Review of a minibinder against restriction endonuclease subunit S

The target was restriction endonuclease subunit S from Bacillota, or possibly one domain of it.

Target sequence: MSEVTTCFDNLRVPVTASDRVPGKIPYYGANGIQDYVSGYTHSGEFVLIAEDGANDLNDYPIQYVNGAIWVNNHAHVIAGYKEKLENKFLSYSLKTVKMSTFIVGSGRSKLNLKALLEIPISMPNHDEQCCIGKFIETIDKTITLHQ

Starting binder sequence: DEKFLRKLFANAGGFDDKAFNKRVKQLRKEYPDDEKAFKKEVKKLKKVKKENAKAIPEFFGKMRAARKARKAAAQ

Computed backbone of the complex, before any changes:
């Protein structure tokens, strides 16, 4: 992963709930949106994956995002290199990974950046990645839209 | 590579028994007292599951054909 992704963790800003300024921008923690705030730390297309505090190692928190977001220090922020690794495909591929294999240490559920960047990802050509990502997204939307 | 794609589609949900059952449990919670509405939504979900089960093998076939064509063109 390290040769085909960019890490944006340096832009993360944790803010305690009492200090947050309300707004419309999603505020992300380890397990997804925790709040809505004014302002953002990141703008663009990203994949968020829990660093620590994941609720379930067998359903590991991974989100695809596109837009303005605020991210705290409990989720990694990565993106695939343009025309090398498509971000929807990346998010779905990471969901197939058994994260307990890459979580190191004495029992704390932490996926550090080094371990994240060493995760092997199958990389068909970029056009195939786009087709696969769109197809999986269509399947997921069909199920969701019937609510 | 086909093995990897099978894992991706299984995790997408809605087309295997685990994802279907999880969604049915959510529908039960959404309609705790309205059995008619619950059954209607489960019937819709069964239709989506059947449609996705058909679409996935067709997508695999298209992917295999495209790869075979590219490999032949590269030689």
């Amino acid at each position: 992963m390290s040769e085909v992704t960019t890490c944006f963790d340096n832009l993360r800003v944790p803010v305690t709930a009492s200090d947050r300024v309300p707004g419309k921008i999603p505020y992300y923690g380890a397990n997804g949106i925790q709040d809505y705030v004014s302002g953002y730390t990141h703008s663009g297309e990203f994949v968020l994956i829990a660093e620590d505090g994941a609720n379930d190692l067998n359903d590991y928190p991974i989100q695809y995002v596109n837009g303005a977001i605020w991210v705290n220090n409990h989720a990694h922020v990565i993106a695939g290199y343009k025309e090398k690794l498509e971000n929807k495909f990346l998010s779905y591929s990471l969901k197939t990974v058994k994260m307990s294999t890459f979580i190191v240490g004495s029992g704390r559920s932490k996926l550090n950046l080094k371990a994240l960047l060493e995760i092997p990802i199958s990389m068909p050509n970029h056009d195939e990645q786009c087709c696969i990502g769109k197809f999986i997204e269509t399947i997921d939307k069909t199920i969701t839209l019937h609510q | 590579d086909e093995k990897f794609l099978r894992k991706l589609f299984a995790n997408a949900g809605g087309f295997d028994d685990k994802a279907f059952n999880k969604r049915v449990k959510q529908l039960r919670k959404e309609y705790p007292d309205d059995e008619k509405a619950f059954k209607k939504e489960v019937k819709k979900l069964k239709k989506v599951k059947k449609e996705n089960a058909k679409a996935i093998p067709e997508f695999f076939g298209k992917m295999r054909a495209a790869r075979k064509a590219r490999k032949a063109a590269a030689q």

All structures were computed models of the binder with its target, and all binding outcomes were predictions drawn from them rather than measurements.

The first design carried F4K, L8Y and F59Y and was predicted to be a poorer binder than its parent, meaning the best design so far, here the starting sequence. In the binder's first helix, Phe4 became a charged lysine and Leu8 a bulkier tyrosine, while Phe59 in the second helix gained a hydroxyl. Neither binder could be placed reliably on the target, so contacts could not explain the decline.

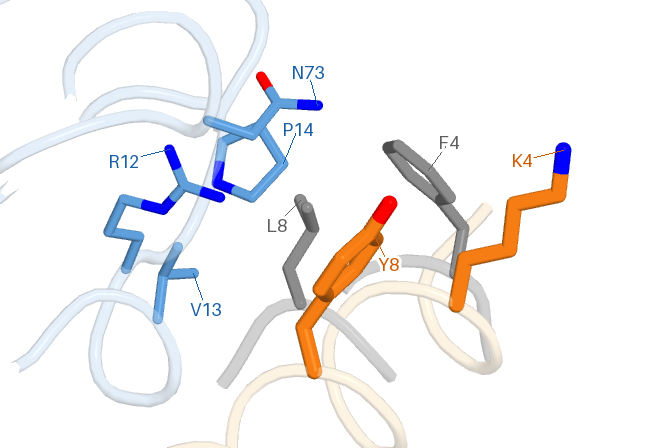
L8Y and F4K near target Arg12, Val13, Pro14 and Asn73, with the old binder laid onto the new pose, old side chains in gray, new ones in orange and target residues in blue. The close-ups each come from a single predicted structure, whose polar contacts are dashed; the text follows the consensus of the predictions, so the two can differ.

The binder bearing L8T, E41T and L45S underperformed the parent in the predictions. It exchanged a leucine in each helix for a small polar residue and removed a negative charge from the second. Threonine and serine favor helices less than the residues they replaced, so the fold may have suffered, but the binding mode remained uncertain.

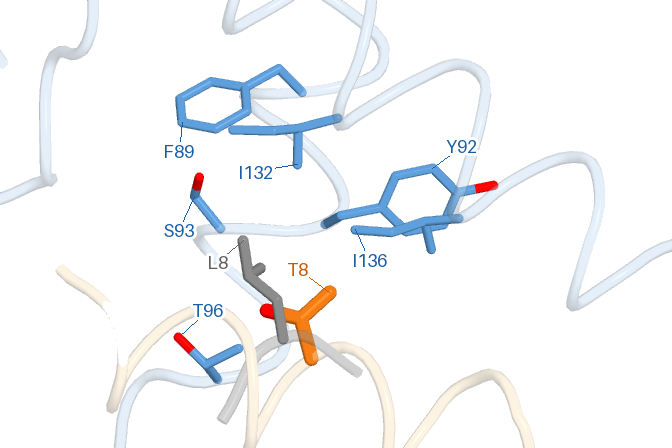
L8T with target Phe89, Tyr92, Thr96, Ile132 and Ile136.

Introducing V48I left the predicted affinity about unchanged. The substitution added one carbon to a hydrophobic side chain in the second helix, and Ile48 made no consistent contact with the target. The parent was retained.

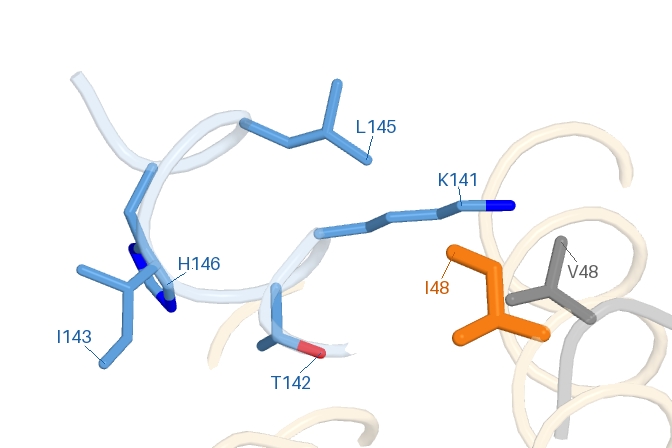
V48I with target Thr142, Ile143 and His146.

With F15Y and K62R, the complex was expected to form about as readily as the parent's. Both substitutions were conservative, keeping an aromatic ring in the first helix and a positive charge in the second. The binder still had no well-defined placement, and neither was kept.

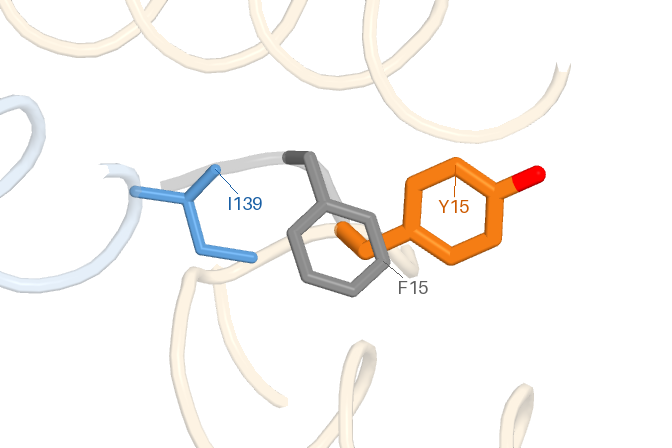
F15Y beside target Ile139.

F15Y alone gave a binder predicted to be on par with the parent. Tyr15 formed no lasting contact with the target, and its added hydroxyl brought no evident benefit with or without K62R.

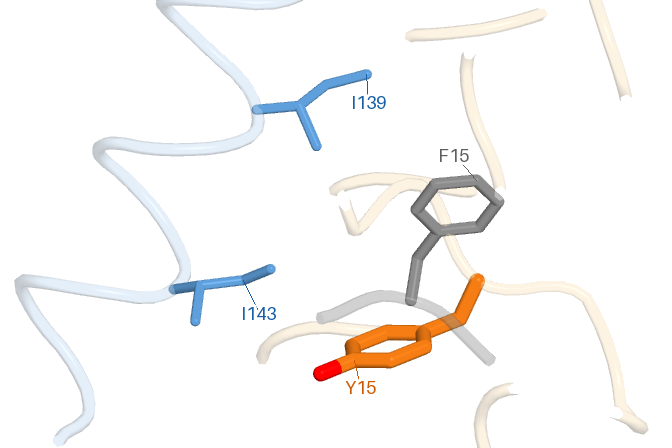
F15Y with target Ile139 and Ile143.

The design carrying F9Y, A12S and K22N fared worse than the parent in the models. All three lay in the first helix, where they added two hydroxyls and removed a positive charge. Serine and asparagine may have weakened that helix, although there was no dependable interface against which to check this inference.

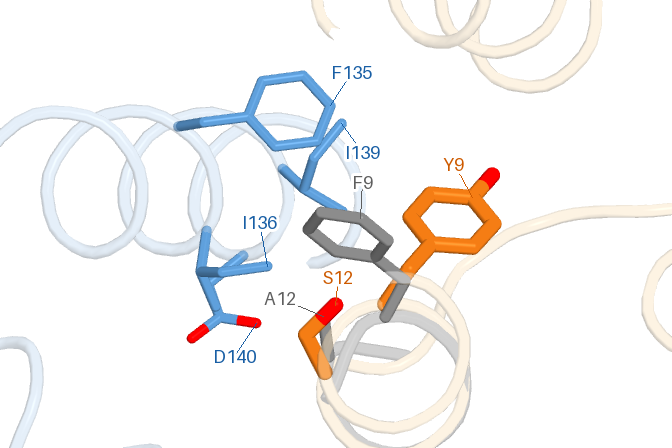
F9Y and A12S with target Phe135, Ile136, Ile139 and Asp140.

Introducing L8V, L45Y and R67Y decreased the predicted affinity. The binder's Leu8 became a shorter, beta-branched valine, while tyrosines replaced a leucine and an arginine in the second helix. The complex stayed poorly defined, and the loss could not be assigned to any one substitution.

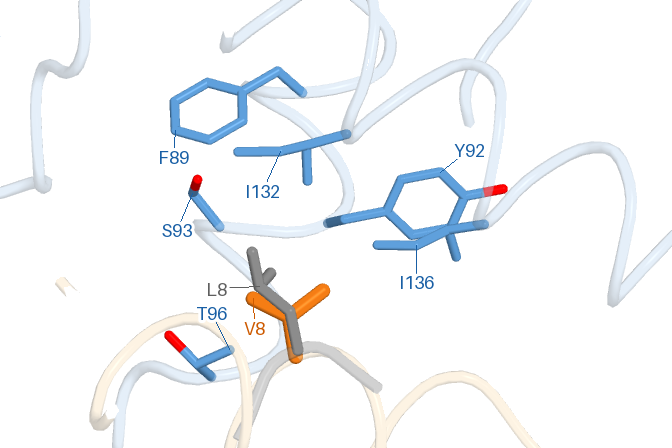
L8V with target Phe89, Tyr92, Thr96, Ile132 and Ile136.

After A65K, the binder was expected to associate with the target about as readily as before. Alanine and lysine both suit helices, which may be why the second helix tolerated the added length and charge. How the binder sat on the target remained unresolved, and the parent stood.

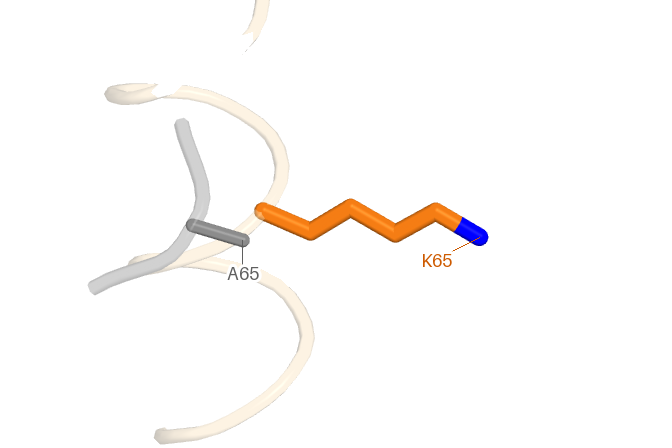
A65K, with no target residue close enough to be drawn.

L8I, E30D and F59Y together made what was predicted to be a poorer binder. Each was chemically modest: a shifted branch in the first helix, and a shorter acid and an added hydroxyl in the second. No trustworthy contacts were available. Tyrosine, threonine, valine and isoleucine at binder position 8 had now all appeared in poorer designs, suggesting a preference for leucine, though each had come with other substitutions.

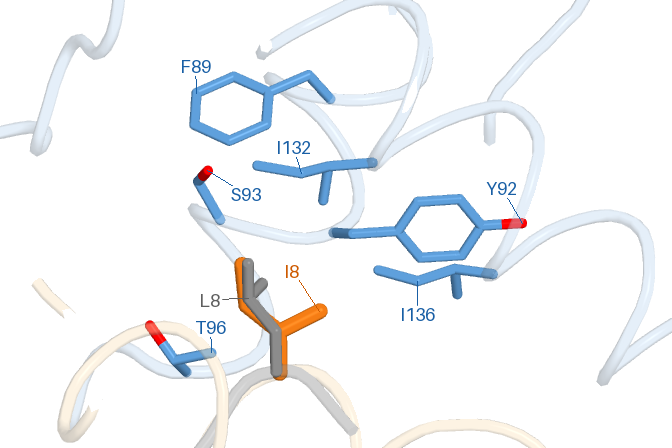
L8I with target Phe89, Tyr92, Thr96, Ile132 and Ile136.

The binder bearing F4E and N52L fell short of the parent in the predictions. An acid replaced an aromatic ring in the first helix, and a hydrophobic side chain replaced an amide in the second. Their effects could not be separated, and the uncertain placement offered no explanation.

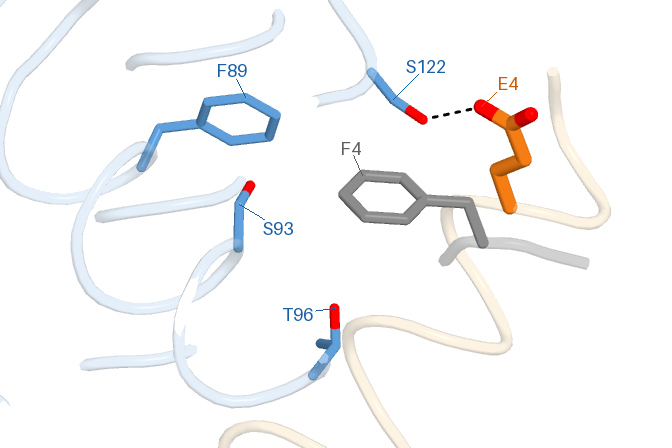
F4E with target Phe89, Ser93, Thr96 and Ser122.

Introducing K7N and A55V lowered the computed affinity. Asparagine in the first helix and valine in the second were both weaker helix formers than the residues they replaced. That was a plausible cost, but the models gave no settled interface to confirm it.

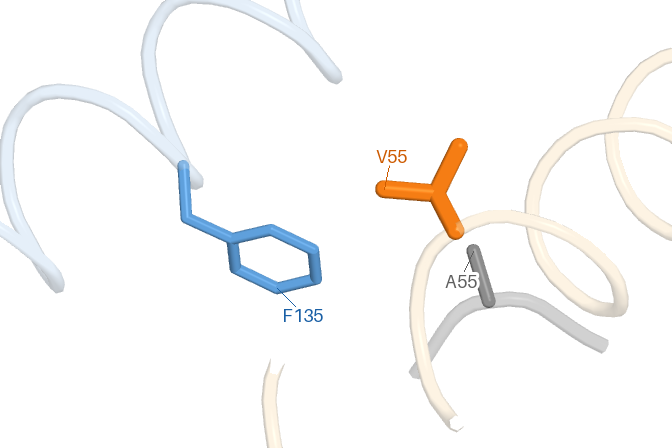
A55V beside target Phe135.

With K3E, the complex was predicted to form about as readily as the parent's. Reversing this charge near the start of the first helix left the binding mode undefined, and the substitution was not carried forward.

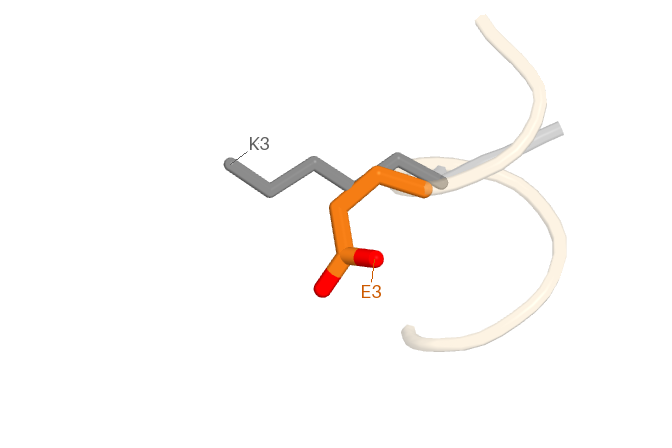
K3E, with no target residue near enough to be shown.

The design with F4Q and R70K was likely a poorer binder than the parent, according to the models. Binder position 4 went from aromatic to polar and neutral, while position 70, late in the second helix, stayed positive. Without a reliable complex, the cause remained open.

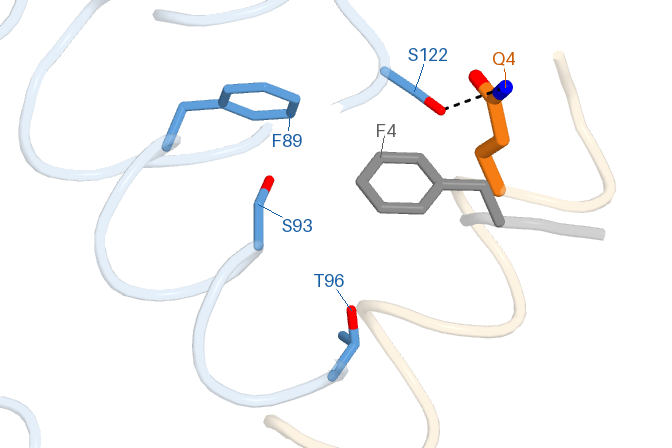
F4Q with target Phe89, Ser93, Thr96 and Ser122.

The binder bearing F4L performed like the parent in the predictions. It also lacked a clear placement, but the single substitution suggested that the starting binder did not depend on an aromatic ring at position 4. The parent was kept.

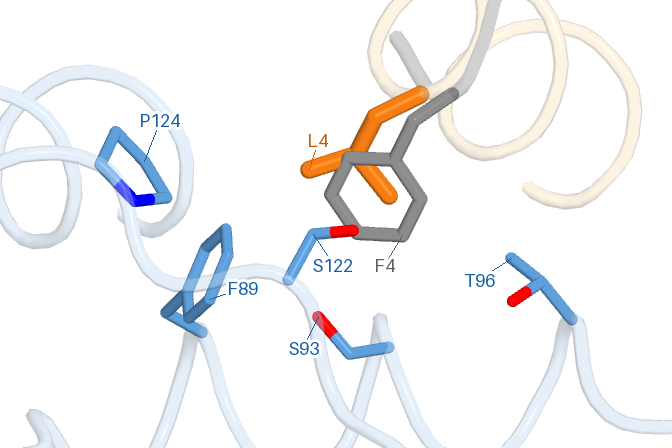
F4L with target Phe89, Thr96, Ser122 and Pro124.

Introducing G14M left the modeled affinity essentially where it had been. Methionine gave the first helix a long nonpolar side chain where glycine had none, yet this did not settle the binder on the target, and it was not retained.

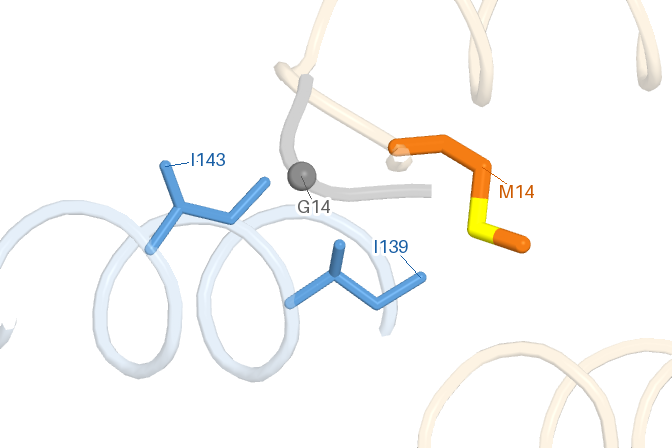
G14M with target Ile139 and Ile143.

With N52L, A53K and A55E, the complex was expected to form about as easily as before. These placed a hydrophobic residue and two opposite charges within one turn of the second helix. No dependable contacts emerged, and offsetting effects could not be excluded. The starting sequence remained the parent.

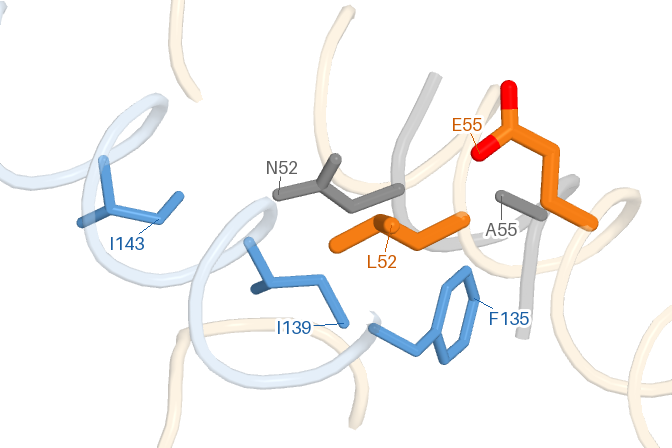
N52L and A55E with target Phe135, Ile139 and Ile143.

A19I and G61A gave a binder predicted to be better than the parent. Neither Ile19 in the first helix nor Ala61 in the second held a consistent contact with the target, so direct interactions did not explain the gain. Replacing glycine with alanine may have steadied the second helix, and isoleucine added nonpolar surface to the first, but neither was tested alone. Both were carried forward in the new parent.

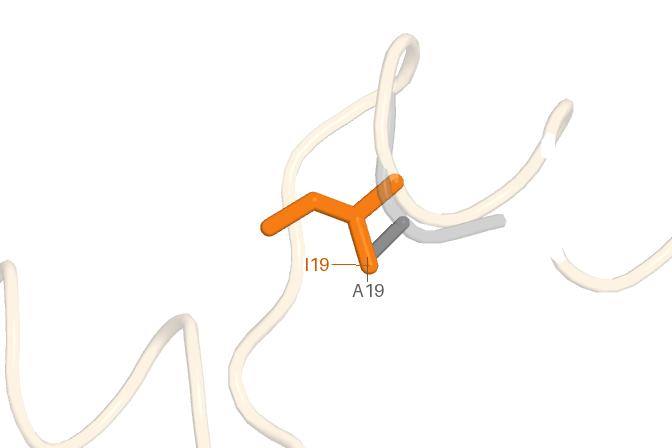
A19I, with the old binder laid onto the new pose and no target residue close enough to be drawn.

The binder bearing D16L, V48I and N52L outperformed that parent by a large margin in the predictions. In the first helix, Asp16 had made no steady contact, whereas Leu16 rested against target Ile143. In the second, Asn52 had touched target Ile139, and Leu52 extended this to Thr142 and Ile143. Binder Val48 had lain against target Thr142, Ile143 and His146, while Ile48 kept only His146. The gain plausibly came from covering the target's helical isoleucines with leucines, which suit a nonpolar surface better than an acid or an amide does.

The binder also shifted on the target. Its Phe4 left target Phe89 and gained Pro124, its Leu5 lost target Ile132, and its Asn11 took over from Leu8 against target Thr96. Binder Leu8 gained a backbone hydrogen bond to target Tyr92. V48I alone had been neutral in the starting sequence, N52L had appeared in a poorer design and a neutral one, and D16L was never isolated, so the credit belonged to the set. This design became the parent.

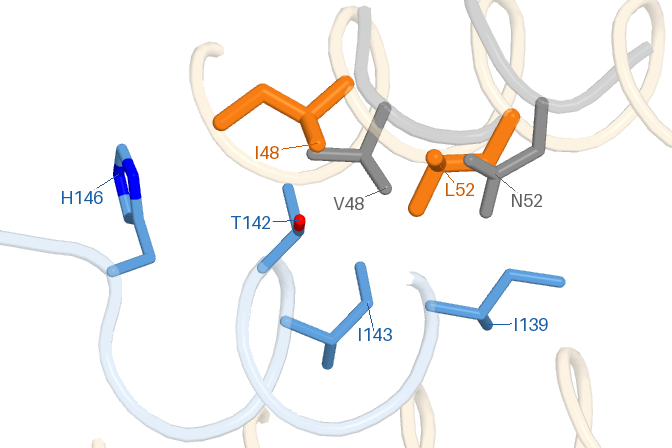
N52L and V48I with target Ile139, Thr142, Ile143 and His146.

Introducing F4E into this parent increased its predicted affinity. Binder Phe4 had lain against Ser122 and Pro124 in a target loop. Glu4 kept the proline contact but sat near target Glu128, a pairing of like charges that would not be expected to help. Meanwhile, binder Leu8 gained contacts with target Phe89, Ser122 and Pro124 and lost its backbone hydrogen bond to Tyr92, and binder Phe15 lost contact with target Ile139.

Removing the ring may have let Leu8 settle more closely in this binding mode. F4E had earlier appeared with N52L in a poorer design, as had lysine and glutamine at this position with other partners, so the benefit probably depended on the surrounding sequence. The substitution was kept.

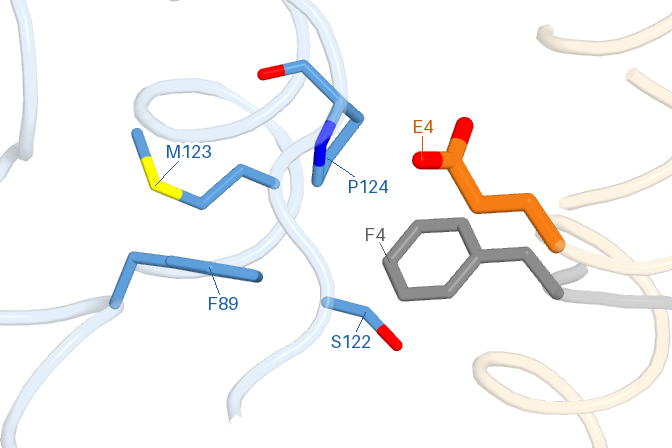
F4E with target Phe89, Ser122, Met123 and Pro124.

That design was the best overall, combining F4E, D16L, A19I, V48I, N52L and G61A. It was predicted to bind far better than the starting sequence, and its interface was modeled with confidence.

Final binder sequence: DEKELRKLFANAGGFLDKIFNKRVKQLRKEYPDDEKAFKKEVKKLKKIKKELAKAIPEFFAKMRAARKARKAAAQ

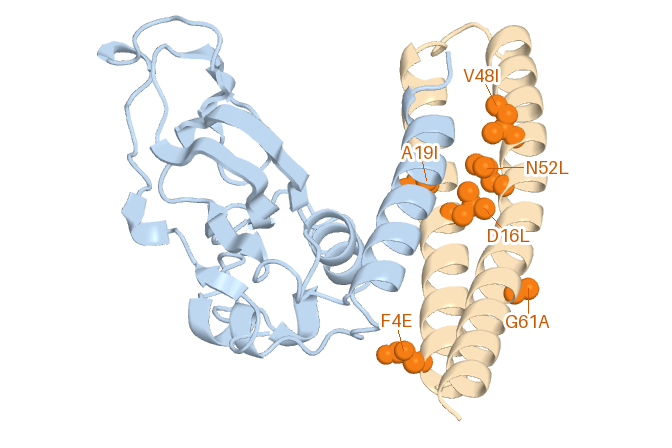
The whole final complex, with the target in pale blue, the binder in pale orange and side chains that differ from the start as orange spheres.

The predictions favored a binder that covered the target's nonpolar helical stripe of Ile132, Phe135, Ile136, Ile139 and Ile143 with hydrophobic side chains from both helices. Aliphatic residues suited one end, where binder Leu16, Ile19, Leu45 and Leu52 surrounded target Ile143, and Leu45 and Ile48 met target His146. Further along, binder Ala55, Ile56 and Phe59 lay against target Phe135, while Phe59, Phe60 and Met63 covered target Ile132. In the binder's first helix, the ring of Phe15 met target Tyr92, Lys95, Ile136 and Asp140, and Leu8 sat against target Phe89 and the Pro124 loop.

Around that core, the favored model used long, positively charged side chains. Binder Lys22 formed a salt bridge with target Asp59, and Arg67 and Arg70 did so with target Glu128. Binder Lys18 and Arg23 hydrogen-bonded to the target backbone at Lys95 and His146, respectively. None of these was varied alone, so their importance was inferred from the structure.

The predictions argued, tentatively, against replacing Leu8 or Leu45 and against combining residues that form helices poorly. Swapping phenylalanine for tyrosine appeared in no improved design, and glutamate at binder position 4 helped only once an interface was established. Above all, they favored helix-friendly, nonpolar side chains facing target Ile139 and Ile143, with basic residues kept at the rim.